# Nanobody variants against a halobacterial sugar metabolism cluster protein

The target is a sugar metabolism cluster protein from Halobacteria.

Target sequence: MADGDVVLNRNFEIDAQEGTRAELFAVEDSSYPGGYYYRFQYYAPEDGQQILRYDNAHDSDIGHHHRHVGDDVTGIEFDGLQDHVARFQQEVLQINARR

Starting nanobody, numbered sequentially along the chain: QVQLQESGGGLVQAGGSLRLSCAASGFTDSLNSMGWYRQAPGKEREFVAWIYASGSANYADSVKGRFTISRDNAKNTVYLQMNSLKPEDTAVYYCARLAIENEKLIAYWGQGTQVTVSS

Here is the predicted structure of the unmutated complex.
Amino acid sequence: MADGDVVLNRNFEIDAQEGTRAELFAVEDSSYPGGYYYRFQYYAPEDGQQILRYDNAHDSDIGHHHRHVGDDVTGIEFDGLQDHVARFQQEVLQINARR
Amino acid sequence: QVQLQESGGGLVQAGGSLRLSCAASGFTDSLNSMGWYRQAPGKEREFVAWIYASGSANYADSVKGRFTISRDNAKNTVYLQMNSLKPEDTAVYYCARLAIENEKLIAYWGQGTQVTVSS
Repeated sequence: MADGDVVLNRNFEIDAQEGTRAELFAVEDSSYPGGYYYRFQYYAPEDGQQILRYDNAHDSDIGHHHRHVGDDVTGIEFDGLQDHVARFQQEVLQINARR
Repeated sequence: QVQLQESGGGLVQAGGSLRLSCAASGFTDSLNSMGWYRQAPGKEREFVAWIYASGSANYADSVKGRFTISRDNAKNTVYLQMNSLKPEDTAVYYCARLAIENEKLIAYWGQGTQVTVSS
């Protein structure tokens, strides 16, 4: 249960023709790694495809901050919320530009 | 109105260096997240380098150790120092900046500057 204010709650279009969208969600919560509970997702709603996700919902062997590409999960660095959002968005741009 | 203006491209021999500049104007968003992509004829546009608001940078594997991105916040300008250039680096280099406007993630692109590396 989050114990702070929602600081980010946005959903926006990435590519209208492909039908892809991004969601950015974050709540201040000192009990979570980095001081926020967060979930950033890049996905295609019509076919249920998750393309990219950053989250910190679970501790795991790969660390506290996670990057999901399809079924693959890797650990990532967290350098504050603003930079983490920008990193996610830049990676979305990189993936979208390759398509 | 927003603008990205690249400069510094040209013809250079393999092993040489070039420094690209991208001046940004008219942006009011808080992301301040900018970088470089490149596109060779007949190929996909590919990521080169990115600089975040914090000053942290990220690079494509193919340019790590040879290229350096930096920013001068007073001039709203991002630079790409390209050293040890190879013929494979030949491409049009585009400056890019991310913004969120009207609930859309928007990439603004410069017009591009040609870099040609001769063997």

All structures and binding effects described here are predicted by computer, and none has been measured at the bench.

## K104→Y

Replacing K104 in the nanobody's CDR3 loop with tyrosine is expected to reduce affinity. The lysine lies against target E13 and forms a salt bridge with it, which a neutral tyrosine cannot do. The variant has no reliable modelled pose, so its contacts are unknown. The starting sequence remains the working design.

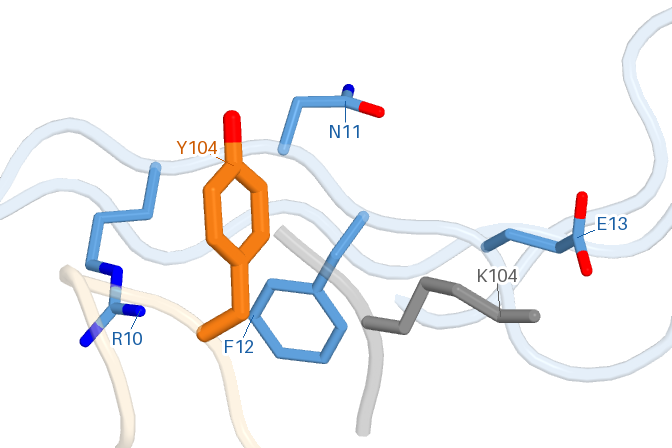
K104→Y laid onto the earlier design's pose, with the old side chain in gray, the new one in orange and target R10, N11, F12 and E13 in blue. These views use one predicted model apiece and draw its polar contacts as dashes; the discussion ignores those that don't recur across predictions.

## N58→D

In CDR2, N58→D brings a large predicted gain. The asparagine has no lasting contact with the target, whereas the similarly sized aspartate forms a salt bridge with target R87. Pairing those charges probably explains the gain, though the binder's framework residue Y37 also picks up a contact with target A97. This variant becomes the working design.

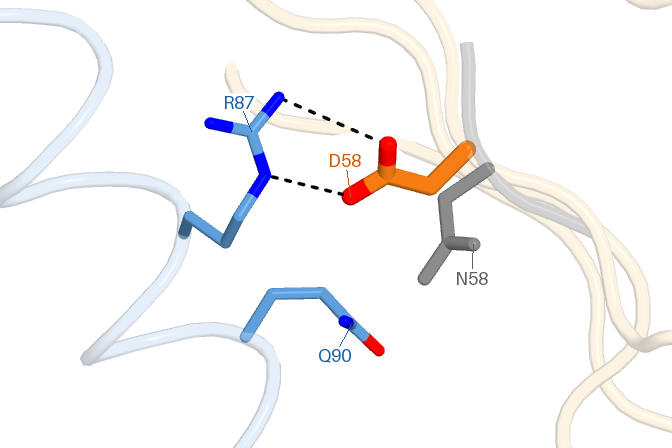
N58→D beside target R87 and Q90.

## Y52→E

Y52→E makes a much poorer predicted binder. This CDR2 tyrosine rests on A86 and R87 in a target helix, and the glutamate variant cannot be placed with confidence. An acid near R87 might look attractive, but it is probably no substitute for the ring's broad surface.

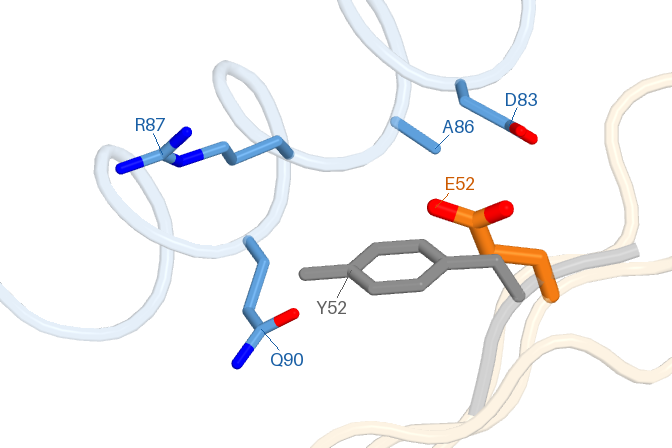
Y52→E with target D83, A86, R87 and Q90.

## W50→N

The CDR2 mutation W50→N gives a predicted loss. Tryptophan spans target Q90 and L93, while the smaller, polar asparagine reaches only Q90. Binder residues Y37, F47 and L105 each lose a contact too, suggesting that the large ring helps seat the surrounding interface.

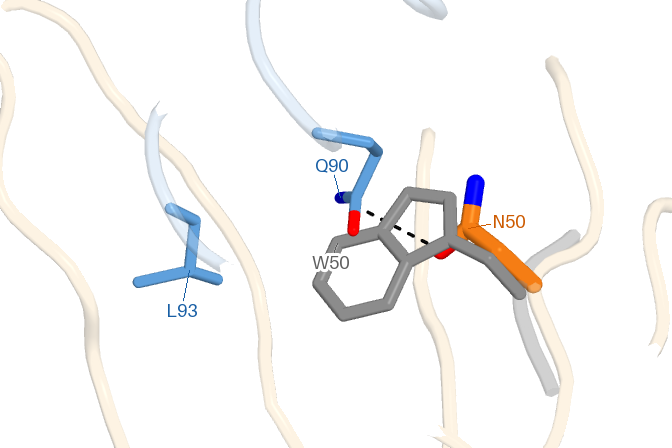
W50→N facing target Q90 and L93.

## D58→R and K104→Y

Together, D58→R and K104→Y are expected to reduce affinity sharply. No dependable pose emerges. Arginine replaces the acidic partner of target R87 with a like charge, making repulsion plausible. However, K104→Y was already unfavorable alone, so the blame cannot go entirely to position 58.

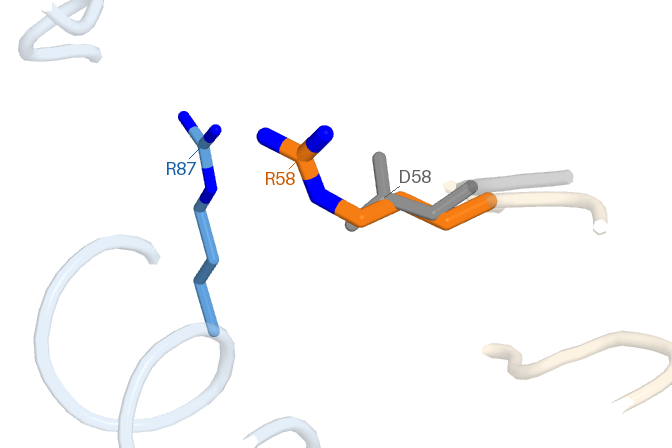
D58→R next to target R87.

## A107→Y

With A107→Y in CDR3, the nanobody is a poorer predicted binder. Alanine sits against target L93. Tyrosine keeps that contact and adds hydrogen bonds to the backbone of target Q89 and L93. The contacts do not explain the loss, a reminder that extra interactions need not improve a design.

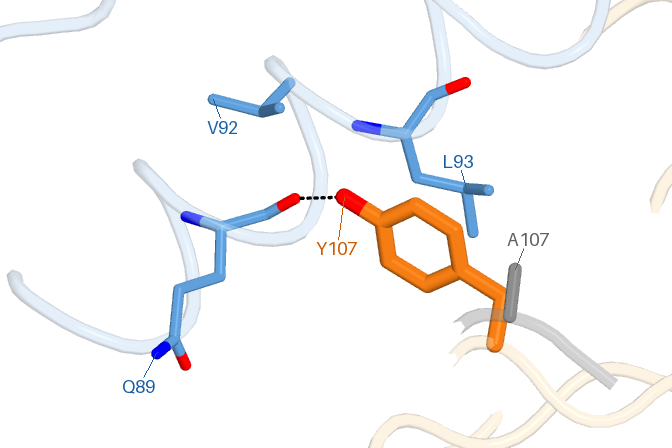
A107→Y near target Q89, V92 and L93.

## L98→Y

A large predicted loss follows L98→Y. This CDR3 leucine nestles against Q89, Q90 and L93 on the target helix. A longer, rigid tyrosine may not fit there, although the variant yields no trustworthy pose to confirm it.

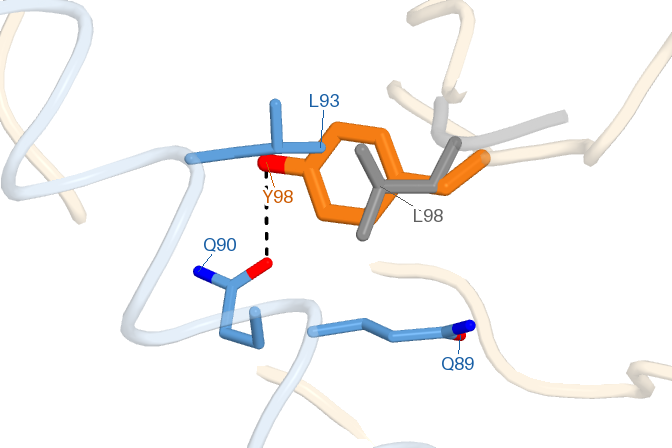
L98→Y with target Q89, Q90 and L93.

## Y52→V and K104→R

Combining Y52→V with K104→R produces a far poorer predicted binder, and its placement on the target is uncertain. Valine lacks the ring that covers target A86 and R87, while arginine preserves the positive charge beside target E13. Chemistry makes position 52 the likelier cause, but this variant alone cannot separate the two.

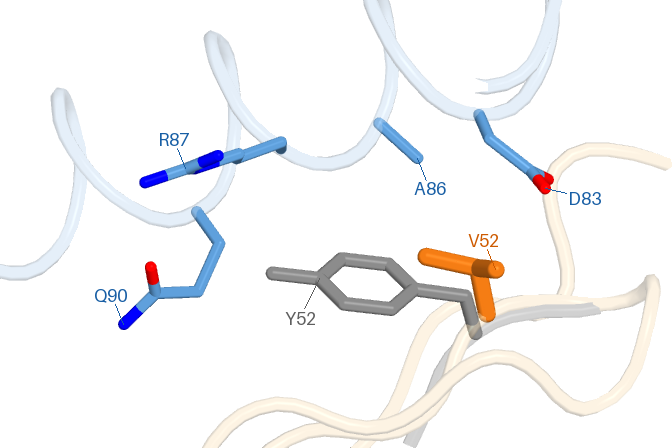
Y52→V alongside target D83, A86, R87 and Q90.

## D58→N and L98→I

The pair D58→N and L98→I is expected to reduce affinity greatly. Returning to asparagine removes the salt bridge to target R87, and binder Y37 loses touch with target A97. Isoleucine still meets target Q89, Q90 and L93. The missing bridge is the most visible explanation, though the new shape at position 98 may also matter.

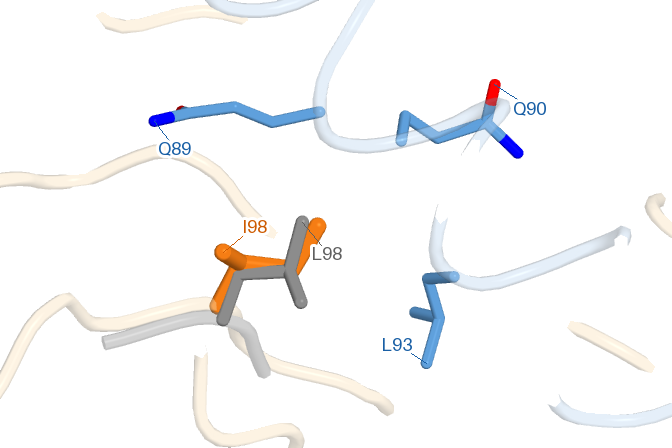
L98→I against target Q89, Q90 and L93.

## K104→R

On its own, K104→R leaves predicted affinity about the same. Both long, positive side chains lie against target E13, and the working design keeps its lysine. This neutral result points to Y52→V as the main problem in the earlier pairing.

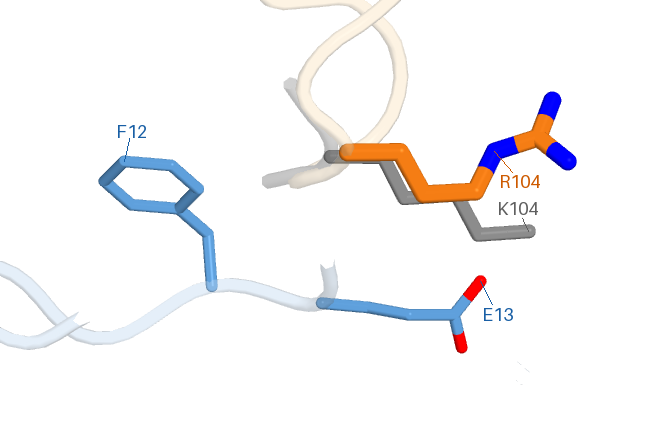
K104→R beside target F12 and E13.

## I100→V

Trimming CDR3 with I100→V is expected to enhance affinity. Both residues touch F12 on a target strand, so the contacts do not show why the shorter hydrophobic side chain does better. V100 joins D58 in the working design.

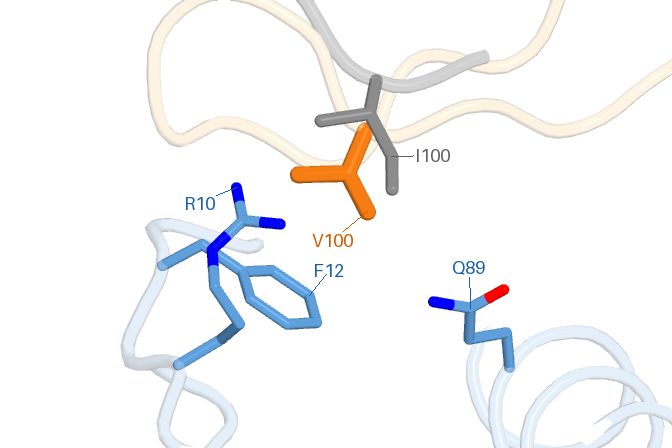
I100→V with target R10, F12 and Q89.

## V100→F and K104→I

V100→F and K104→I together make a better predicted binder. Phenylalanine keeps the contact with target F12 and extends to R10, as suits a ring able to lie against both aromatic and arginine side chains. Isoleucine touches target D15 as well as E13.

Elsewhere, binder L105 gains a backbone hydrogen bond with target D15 but loses contact with V92. Binder W109 reaches target A97, and binder L98 parts from target Q90. Neither mutation can be credited separately, and both enter the working design.

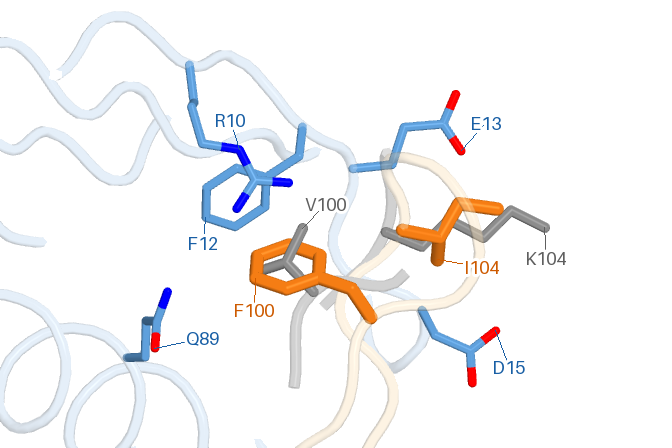
V100→F and K104→I among target R10, F12, E13, D15 and Q89.

## S54→Y and L105→N

Pairing S54→Y in CDR2 with L105→N in CDR3 causes a large predicted loss. Tyrosine trades serine's hydrogen bond to target D83 for one to Q82, and leans on both residues. Asparagine loses all of leucine's contacts: the packing against target F12, I14 and Q89, and the backbone hydrogen bonds with E13 and D15. Binder S56 also loses its hydrogen bond to target D83. Either mutation could be costly.

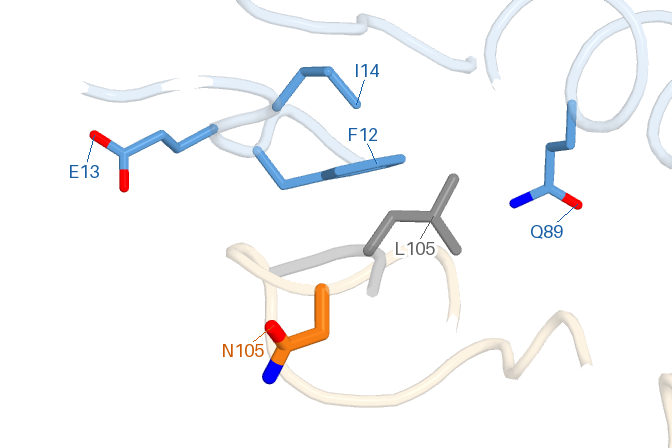
L105→N near target F12, E13, I14 and Q89.

## D58→A and I104→L

The variant carrying D58→A and I104→L is a much poorer predicted binder, with no convincing pose. Alanine cannot form the salt bridge to target R87, and leucine reshapes the side chain beside target E13 and D15. Losing the charge fits the earlier results at position 58, but its effect is not isolated here.

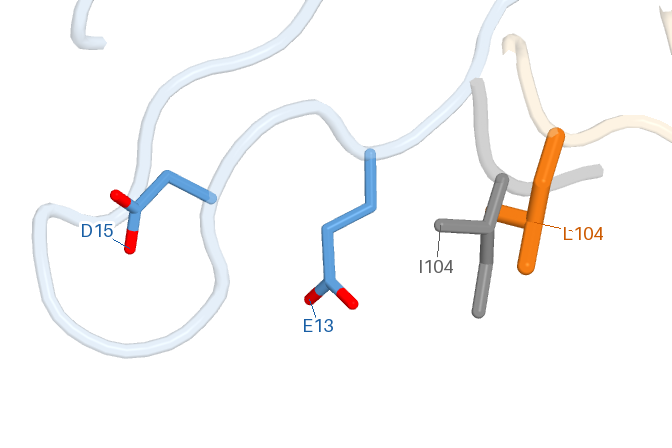
I104→L beside target E13 and D15.

## Y52→F

Y52→F removes only a hydroxyl, yet is expected to reduce affinity substantially. The ring still covers target A86 and R87, but now touches D83 instead of Q90. Two hydrogen bonds disappear elsewhere: binder S56 to target D83, and the backbone link from binder E103 to target E13. The hydroxyl has no evident bonding partner on the target, so its role may be to position the ring.

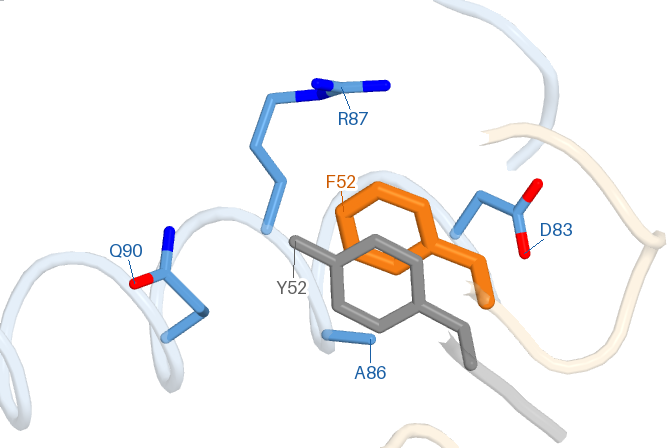
Y52→F with target D83, A86, R87 and Q90.

## F100→D

F100→D comes out as a predicted loss. Phenylalanine lies against target R10 and F12, while aspartate holds no stable contact, even with the oppositely charged R10. Binder S56, L98 and E103 lose interactions as well. Since isoleucine, valine and phenylalanine all reach target F12, this position appears to need a hydrophobic surface.

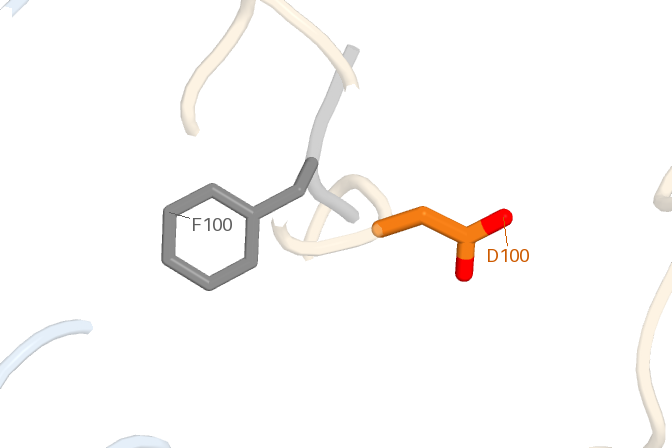
F100→D with the old binder laid onto the new pose and no target residue close enough to be drawn.

## S54→Y

Alone, S54→Y gives a far poorer predicted binder. Tyrosine still touches target D83, but the hydrogen bonds to it from binder S54 and S56 are both gone, and binder E103 and I104 lose their contacts with target E13. A small hydroxyl side chain seems to suit this spot much better than a bulky one.

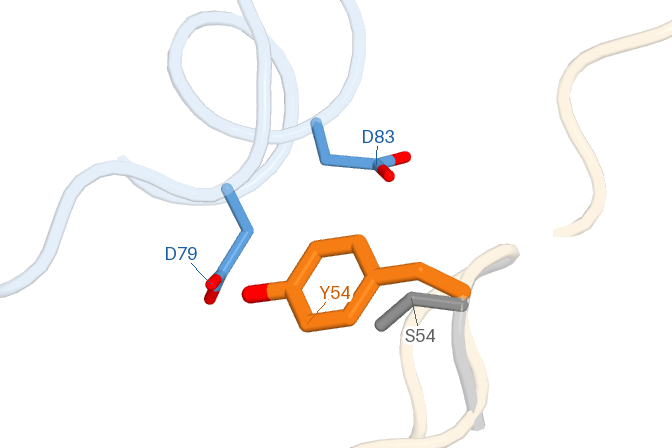
S54→Y near target D79 and D83, with the old binder laid onto the new pose.

## L98→I

As a single mutation, L98→I brings a large predicted loss. Isoleucine retains target Q89 and L93 and adds Q90, and the backbone of binder S54 gains a hydrogen bond to target D83. However, binder S56 loses its bond to D83, and binder E103 loses both its salt bridge with target R10 and its backbone bond with E13. Branching closer to the backbone may shift CDR3, which could also have contributed when this mutation accompanied D58→N.

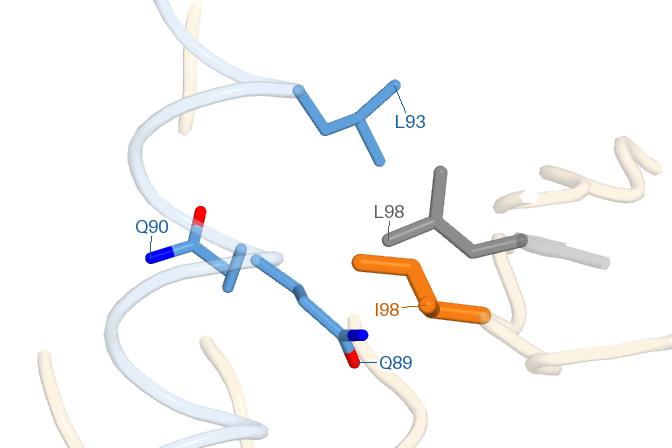
L98→I facing target Q89, Q90 and L93.

## L105→H

L105→H is expected to reduce affinity. Leucine bridges F12 and I14 on the target strand and Q89 on the helix, while its backbone pairs with target E13 and D15. The more polar histidine maintains none of this. New hydrogen bonds from the backbone of binder F100 and E101 to target R10 apparently fail to compensate.

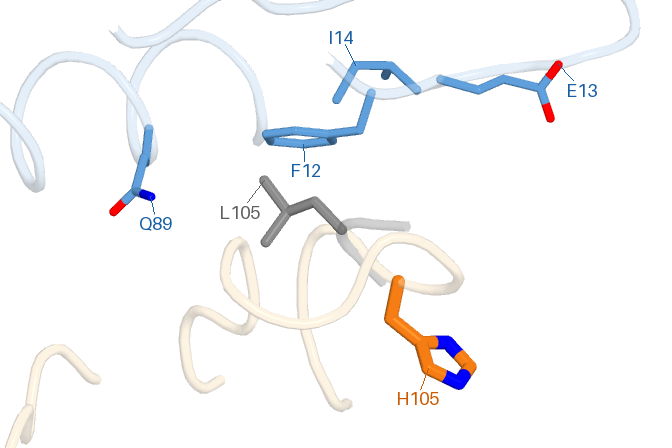
L105→H with target F12, E13, I14 and Q89.

## The final design and what the target wants

The best design overall carries N58→D, I100→F and K104→I. It is a far better predicted binder than the start, and its interface is modelled with confidence.

Final sequence: QVQLQESGGGLVQAGGSLRLSCAASGFTDSLNSMGWYRQAPGKEREFVAWIYASGSADYADSVKGRFTISRDNAKNTVYLQMNSLKPEDTAVYYCARLAFENEILIAYWGQGTQVTVSS

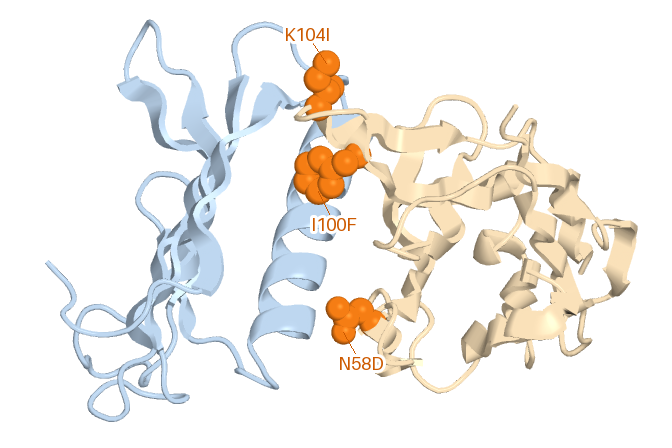
The final complex, with the target in pale blue, the binder in pale orange and the side chains that differ from the start as orange spheres.

Along the target helix, the predictions favor an aspartate at binder position 58 to pair with R87, tyrosine at 52 over A86 and R87, and a small serine at 54 that shares D83 with binder S56. Around target L93 they favor tryptophan at 50, leucine at 98 and alanine over tyrosine at 107. The binder's framework residues Y37, F47 and W109 also contact this helix, though no variant tests them.

Along the target strand, the predictions favor hydrophobic CDR3 side chains combined with backbone hydrogen bonds. Binder L105 lies against target F12 and I14, and binder F100 with I104 is the best pairing tried. Position 104 does not appear to need a positive charge, but tyrosine fares poorly there.

The changes to avoid are removing the acid at 58, adding bulk at 54 or 107, and putting polar residues at 50, 100 or 105. At 52 and 98, even the close substitutions Y52→F and L98→I carry large predicted losses.